# An antibody against an acetyltransferase domain

Our target is a protein containing an acetyltransferase domain.

Target sequence: MKIIDASLVEIIDRCRELIDSAMSEAGLPNRRAVPDRSIYRILSEGTDSFGLIVEDQGKPIGFASVFVFTHQHSGETFAQNDAIYLAPEYRNTSIGGRLAVLAERKAIEAGAKFFLWDVPEDSPLAKALKKRVQGRKHLLFFKEL

We start from an antibody Fv, numbered sequentially along each chain.

Starting design: VH: QVQLTESGPGLVAPSQSLSITCTVSGFSLTRYGVHWVRQPPGKGLEWLVVIDWDGKTYYNSALKSRLSISKDNSKSQVFLKMNSLQTDDTAMYYCARLYLREYWGQGTTLTVSS VL: DIELTQSPATLSVTPGDSVSLSCRASQSVDLDLHWYQQKSHESPRLLIKYKEVLMSGIPSRFSGSGSGTDFTLSINSVETEDFGMYFCQQTDDASLTFGGGTKLEIK

Here is the predicted structure of the unmutated complex.
């Protein structure tokens, strides 16, 4: 398996099926919204961002996308995952942990003092973060209007 | 698009001082640091110094007594100075942005010769 | 300073061969080991970052591996465009260092 540096636009272009699976799995399977390539291009030009794609024999099987921004309340630099997804058959492997470590390392390089992980509560990554993260935990509620 | 361009004197006599300028475009020096790296003819790469976005500097420990780096954010310029030049300072000198996506200048040659 | 030792100094190969280039650090550099390619009369080009992350636009025949002090750049089925110099670099310390390089040349 290979881990590849990618722009957020490259993730949209190469990982369409994975993105569709991630959106379906997130609990809104009838959503027709597709990540807007033009919006991600503009956001990537206006702020630091980076991505990682995981391939198995040339086929994308996972990705992570990260924004780096200055938090308006504190003036500190934060990184936050925009998305992180791994195909189900790879979730009990070391890949998820390696992506998290690499995302944090690249965020440090970008000047981030903090990493805000936004992951599903019941995911394997959430379980791993609970064991190793000694930071603050916050609840995010998704509410459809 | 991101570009870095080095300009320097080309030929300098031993014991004199070097001044090389790196002019950048496509990014701000208030957001990204700039590194200097040199390469003697037929040899490997040697990292010299960085001036970071906030003005902090870090030097190659073996060369620190002879190096200084500064920048002018408004002119998008980074300045390398090296004192007490010797013939073994003959090299290609590169400036580079070594941050997430990396960009290198084309380099400028310095020859130190009598 | 952290010293990086590359071996072999020269690798002579035929296009289509698979090769491995070695870089050994004098102390652990964790993930902070990177690989560069430099062709004749060109600036260095980043191939691999954080020991294993392939940079965008780099051919998939390149890969990186290793642990703490021992790192390998692998090229599966060398192409004619791959001949040139290869350098490892560490960024674990504030004083960055490069290895001495490996020359990949046509047999």
């Amino acid at each position: 398996m290979k881990i590849i540096d990618a722009s957020l636009v490259e993730i949209i272009d190469r990982c369409r099926e994975l993105i569709d699976s991630a959106m379906s799995e997130a609990g809104l399977p009838n959503r027709r919204a597709v990540p807007d390539r033009s919006i991600y291009r503009i956001l990537s030009e206006g702020t630091d961002s980076f991505g990682l794609i995981v391939e198995d024999q040339g086929k994308p099987i996972g990705f992570a996308s990260v924004f780096v921004f200055t938090h308006q309340h504190s003036g500190e630099t934060f990184a936050q995952n925009d998305a992180i997804y791994l195909a189900p058959e790879y979730r009990n492997t070391s890949i998820g942990g390696r992506l998290a470590v690499l995302a944090e390392r690249k965020a440090i390089e970008a000047g981030a003092k903090f990493f805000l992980w936004d992951v599903p509560e019941d995911s394997p990554l959430a379980k791993a973060l609970k064991k190793r993260v000694q930071g603050r935990k916050h609840l995010l509620f998704f509410k459809e209007l | 698009q991101v570009q870095l361009t080095e300009s320097g004197p080309g030929l300098v006599a031993p014991s004199q001082s070097l001044s090389i300028t790196c002019t950048v475009s496509g990014f701000s020096l208030t957001r990204y640091g700039v590194h200097w790296v040199r390469q003697p003819p037929g040899k490997g790469l040697e990292w010299l110094v960085v001036i970071d976005w906030d003005g902090k500097t870090y030097y190659n420990s073996a060369l620190k007594s002879r190096l200084s780096i500064s920048k002018d954010n408004s002119k998008s310029q980074v300045f390398l100075k090296m004192n007490s030049l010797q013939t073994d300072d003959t090299a290609m000198y590169y400036c580079a942005r070594l941050y997430l996506r990396e960009y290198w200048g084309q380099g400028t040659t310095l020859t130190v010769s009598s | 300073d952290i010293e990086l030792t590359q071996s072999p100094a020269t690798l002579s190969v035929t296009p289509g061969d698979s090769v491995s280039l070695s870089c050994r650090a004098s102390q652990s550099v964790d993930l902070d080991l990177h690989w560069y390619q430099q062709k004749s009369h060109e600036s260095p080009r980043l191939l691999i970052k954080y020991k294993e992350v392939l940079m965008s636009g780099i051919p998939s025949r390149f890969s990186g591996s290793g642990s703490g002090t021992d790192f390998t750049l692998s090229i599966n089925s060398v192409e004619t465009e791959d001949f040139g110099m290869y350098f490892c670099q560490q960024t674990d310390d504030a004083s960055l260092t490069f290895g001495g390089g490996t020359k990949l040349e046509i047999k």

The target's site includes a helical face from R98 to A110, a strand from K2 to A6, and nearby E10, D48, F50 and L52. Nothing here is measured: all structures and binding effects are computational predictions. Each candidate is built on, and compared with, the best design so far, which we call the incumbent.

## The target's strand and the heavy-chain CDR3

We begin with L to D at light-chain position 54. The leucine rests against target I4, and its backbone hydrogen-bonds to those of I3 and D5. This mutation is predicted to be helpful, and we keep it. The aspartate preserves the backbone pairing and adds a salt bridge to target K2, which probably explains the gain.

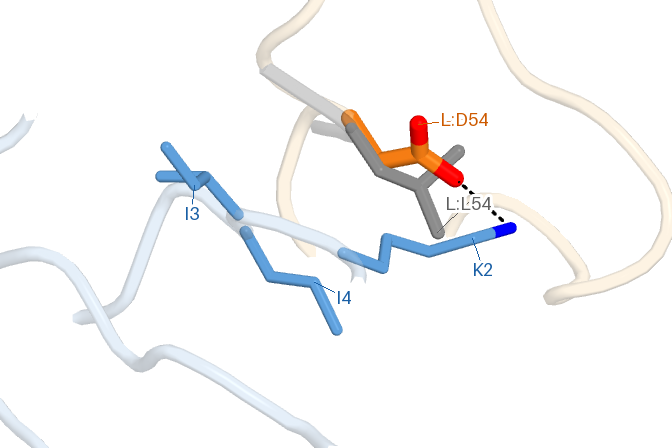
Light-chain L to D at position 54 beside target K2, I3 and I4, with the old side chain gray, the new one orange and target residues blue. These views use one predicted model apiece and draw its polar contacts as dashes; only those that persist from model to model count as bonds in the text.

Next come two heavy-chain mutations, Y to T at position 99 and L to M at position 100. The tyrosine touches target E109 and A110; the leucine touches F50, K106 and E109, with a backbone hydrogen bond to E109. The pair outperforms in silico and becomes the incumbent. T99 still meets E109, while M100 keeps the hydrogen bond and contacts F50, E109 and A110. Flexible methionine may fit better, but we cannot divide the credit.

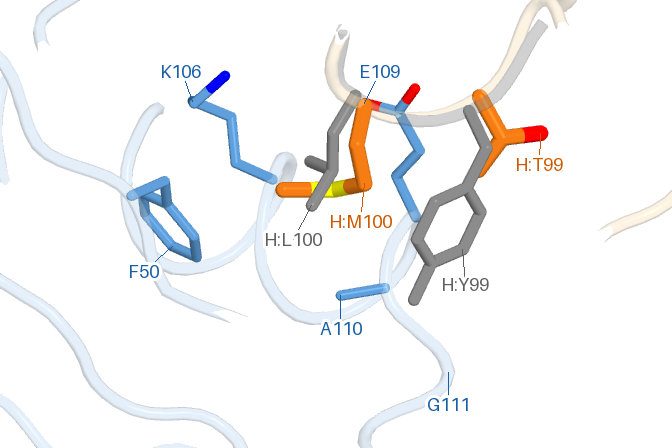
Heavy-chain Y to T at position 99 and L to M at position 100, near target F50, E109 and A110.

## Around the target's helix

Now take M to V at heavy-chain position 100, with D to F at light-chain position 32. The methionine has the contacts we just saw, and the aspartate forms a salt bridge with target R105. The candidate underperforms badly in silico. No reliable bound arrangement emerges, so we can only suspect the shorter side chain, the missing charge, or both.

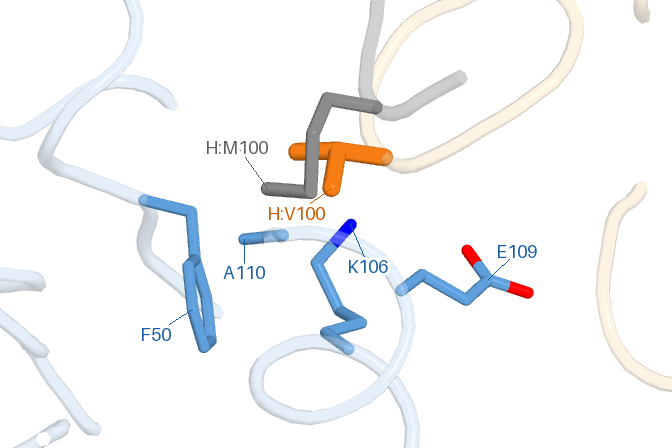
Heavy-chain M to V at position 100, with target F50, K106, E109 and A110.

Consider three light-chain mutations: L to P at position 31, V to A at position 53, and S to A at position 56. L31 grazes target V101 and L102, V53 nestles against I3, I4, D5 and L102, and S56 hydrogen-bonds to E10. Together they are predicted to be very harmful. P31 reaches R105, but both alanines make only faint contact, and light-chain D30 loses its salt bridge to R105. Thinner packing and a distorted loop are both plausible causes.

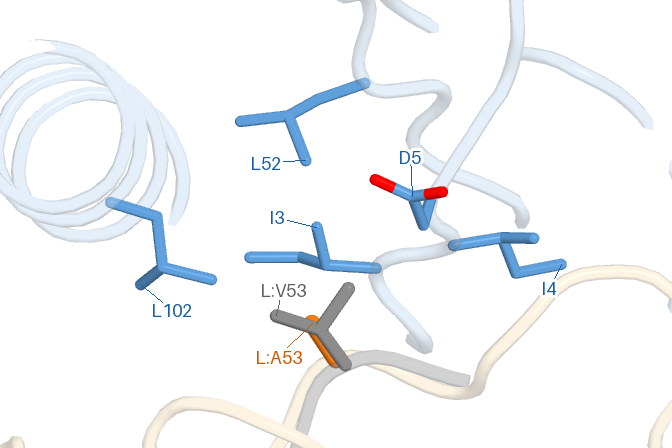
Light-chain V to A at position 53, with target I3, I4, D5, L52 and L102.

We turn to R to N at heavy-chain position 31, with D to Y at light-chain position 32. The original residues form salt bridges with target D48 and R105, respectively. This candidate heavily underperforms in silico. N31 finds no stable partner, and Y32 only brushes R105 and I108. Heavy-chain M100 loses E109, while light-chain Y50 shifts from R105 toward E109. Removing the charge pairs seems to unsettle their neighbours too.

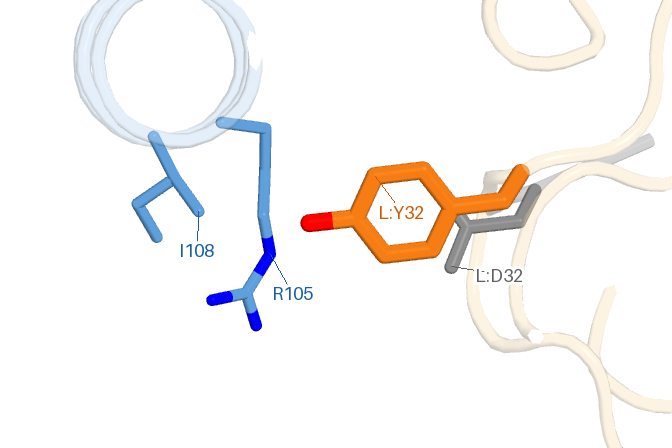
Light-chain D to Y at position 32, beside target R105 and I108.

What about K to A at light-chain position 51, where the lysine has no consistent target contact? The mutation is predicted to be harmful. Alanine makes no steady contact either, so the contacts do not explain this result.

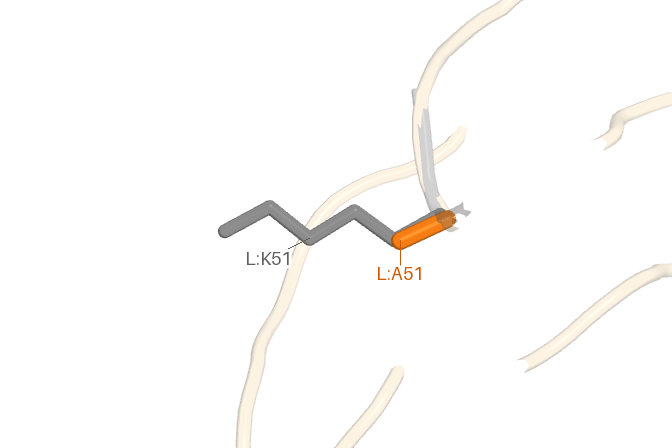
Light-chain K to A at position 51, with no target residue close enough to draw.

Staying on the light chain, we try D to F at position 32 and S to I at position 56. These residues supply a salt bridge to target R105 and a hydrogen bond to E10. The predicted effect is severely harmful. F32 leans on R105, and I56 touches I4, E10 and R14 while pairing backbones with D5. However, heavy-chain M100 gives up E109 and picks up S49, and light-chain Y50 loses R105. The new packing apparently cannot repay these losses.

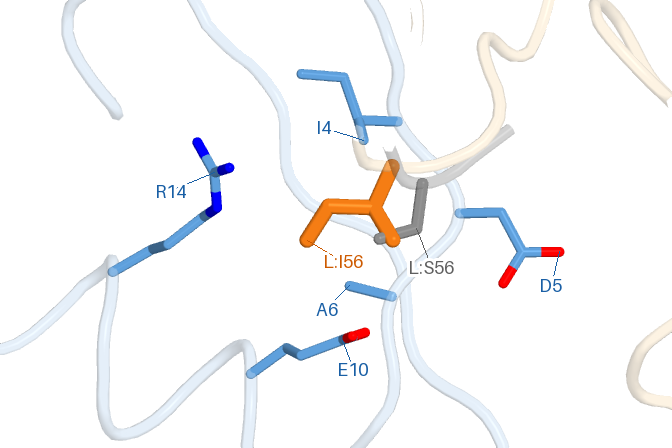
Light-chain S to I at position 56, among target I4, D5, A6, E10 and R14.

## The edges of the interface

Here we combine T to D at heavy-chain position 99 with L to I at light-chain position 31. The threonine sits against target E109, and the leucine skims V101 and L102. In silico, the candidate underperforms. I31 now contacts R105 and heavy-chain M100 gains D48, but D99 hardly meets E109. Repulsion between those two carboxylates is a reasonable suspect, although this pair does not isolate it.

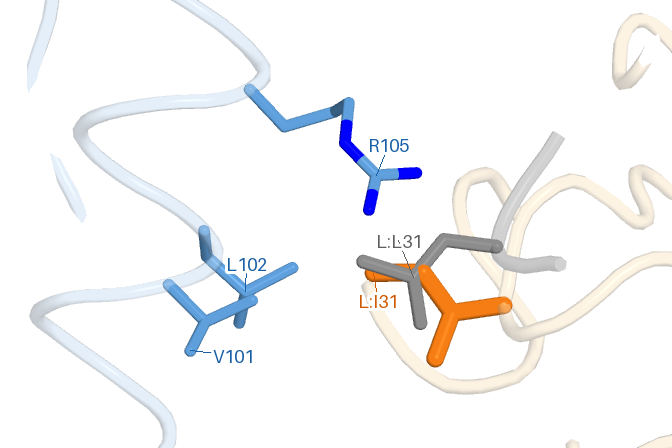
Light-chain L to I at position 31, with target V101, L102 and R105.

Another candidate combines E to Y at heavy-chain position 102 with two light-chain mutations, L to I at position 31 and S to P at position 56. The glutamate has no lasting target contact, the leucine skims V101 and L102, and the serine hydrogen-bonds to E10. The trio is predicted to be helpful, and all three carry forward. Y102 grazes E109, I31 contacts R105, and P56 rests on D5, while light-chain D54 keeps its salt bridge to K2 but packs less against it. Added packing or a stiffer loop may contribute, and the serine's hydrogen bond appears dispensable here.

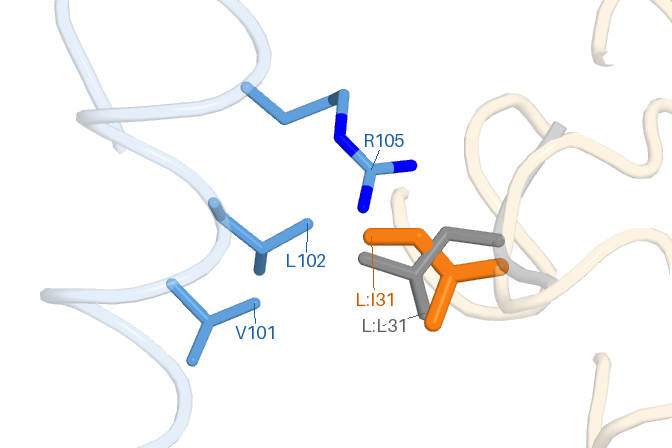
Light-chain L to I at position 31, near target V101, L102 and R105.

From this incumbent, we make I to E at light-chain position 31, replacing the side chain that lies against target R105. The result underperforms by a wide margin in silico. The glutamate forms a salt bridge with R98, but light-chain K51 now sits near that same positive charge, and light-chain D54 loses contact with I4. The new bridge probably costs more in packing and repulsion than it returns.

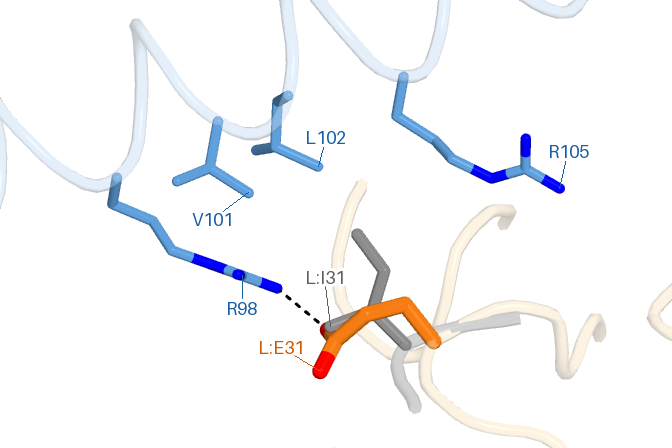
Light-chain I to E at position 31, with target R98, V101, L102 and R105.

## The patch by F50 and the helix face

Now we examine M to V at heavy-chain position 100 alone. In this incumbent, methionine spans target F50, K106, E109 and A110. The substitution is predicted to be harmful. Valine keeps the backbone hydrogen bond to E109, but its packing moves to D48, and heavy-chain R101 loses a salt bridge to target E10. This short, branched side chain likely cannot cover the same patch.

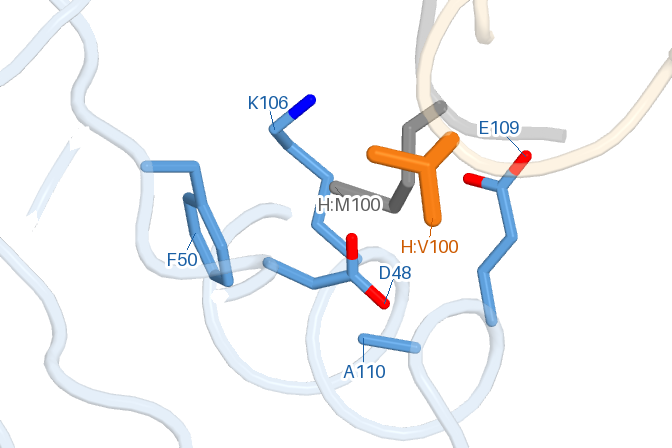
Heavy-chain M to V at position 100, with target D48, F50, K106, E109 and A110.

Then comes M to W at heavy-chain position 100, with E to D at light-chain position 52. The methionine covers that patch, and the glutamate forms a salt bridge with target R98. This pair drastically underperforms in silico, and the complex cannot be modelled with confidence. Tryptophan may be too bulky or aspartate too short; we cannot tell which.

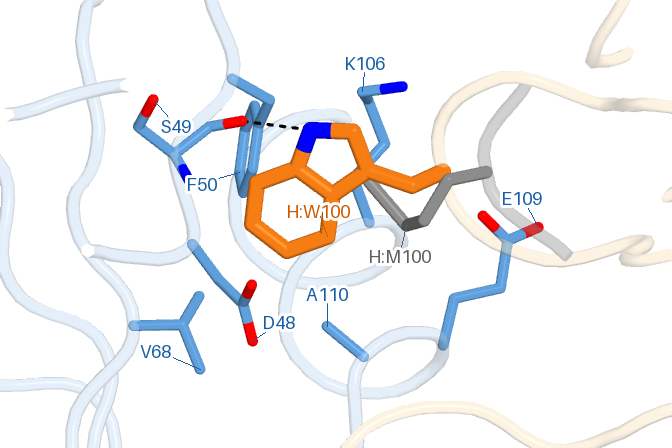
Heavy-chain M to W at position 100, with target residues including F50, K106, E109 and A110.

Let us look at two tyrosines: Y to N at heavy-chain position 102 and Y to S at light-chain position 50. The former grazes target E109; the latter lies across L102, R105 and K106 and hydrogen-bonds to E109. Replacing both is predicted to be harmful. N102 has no steady contact, and S50 retains only a slight touch on L102. Losing the broad ring at position 50 is the likelier cause, though it is not tested separately.

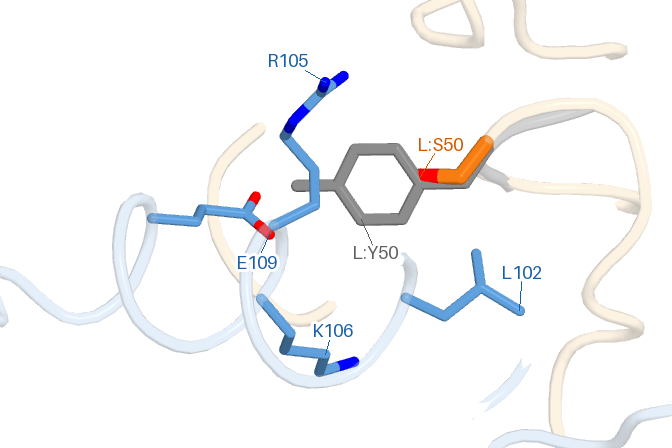
Light-chain Y to S at position 50, with target L102, R105, K106 and E109.

We return to D to Y at light-chain position 32, this time alone, replacing the salt-bridge partner of target R105. It is predicted to be strongly harmful. The tyrosine lies against R105, and light-chain Y50 loses its own contact there. Every candidate with an aromatic residue at position 32 fares much worse, suggesting that a ring cannot stand in for the compact negative charge.

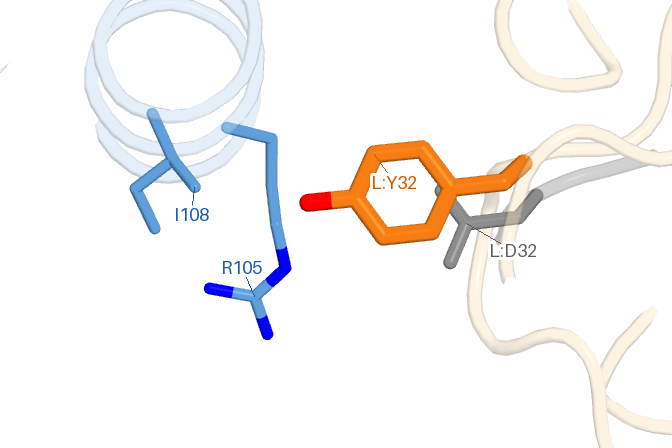
Light-chain D to Y at position 32, with target R105 and I108.

Now pair M to P at heavy-chain position 100 with V to I at light-chain position 53. The methionine covers the F50 patch and hydrogen-bonds through its backbone to target E109; the valine touches I3, I4, D5 and L102. The combination greatly underperforms in silico. I53 trades I3 for L52 and light-chain E52 gains L102, but P100 merely brushes K106, and heavy-chain R101 loses its bridge to E10. Proline lacks both methionine's reach and a backbone NH, making it the likelier culprit.

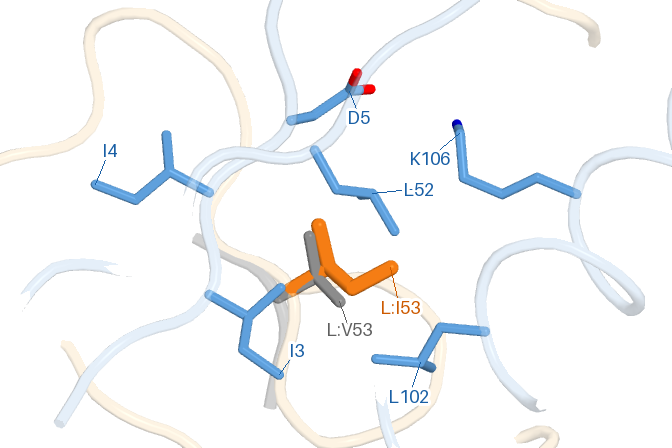
Light-chain V to I at position 53, among target I3, I4, D5, L52, L102 and K106.

## What this target wants

The best design carries heavy-chain T99, M100 and Y102 with light-chain I31, D54 and P56. It far outperforms the starting antibody in silico, with a confidently predicted interface.

Final design: VH: QVQLTESGPGLVAPSQSLSITCTVSGFSLTRYGVHWVRQPPGKGLEWLVVIDWDGKTYYNSALKSRLSISKDNSKSQVFLKMNSLQTDDTAMYYCARLTMRYYWGQGTTLTVSS VL: DIELTQSPATLSVTPGDSVSLSCRASQSVDIDLHWYQQKSHESPRLLIKYKEVDMPGIPSRFSGSGSGTDFTLSINSVETEDFGMYFCQQTDDASLTFGGGTKLEIK

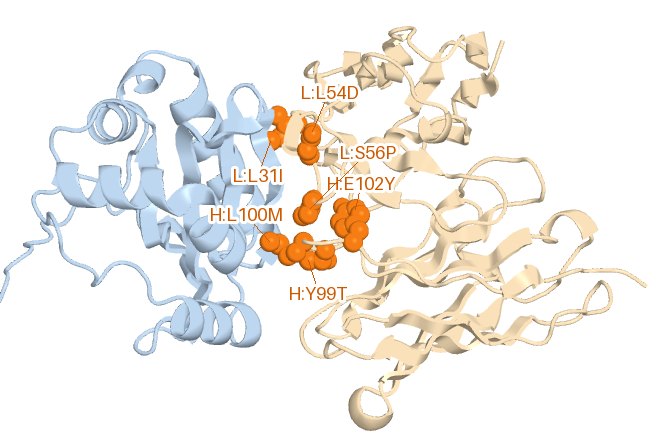
The whole final complex, with the target pale blue, the binder pale orange and side chains that differ from the start as orange spheres.

Along the target's helix, the predictions favor complementary charges: light-chain D32, supported by D30, for R105, with E52 for R98 and K49 for E109. Among these charges, they favor packing from aromatic Y50 and nonpolar I31 of the light chain.

At the target's strand, they favor backbone pairing and an aspartate at light-chain position 54 to meet K2, with V53 wedged between strand and helix. On the heavy chain, they favor a long, flexible, nonpolar residue at position 100, with R31 facing D48 and R101 facing D5 and E10.

The clearest things to avoid are tyrosine at light-chain position 32, glutamate at light-chain position 31, alanine at light-chain position 51 and valine at heavy-chain position 100. With less certainty, because they appear only in combinations, the predictions also discourage shrinking light-chain Y50 or V53, an acid at heavy-chain position 99, and tryptophan or proline at heavy-chain position 100.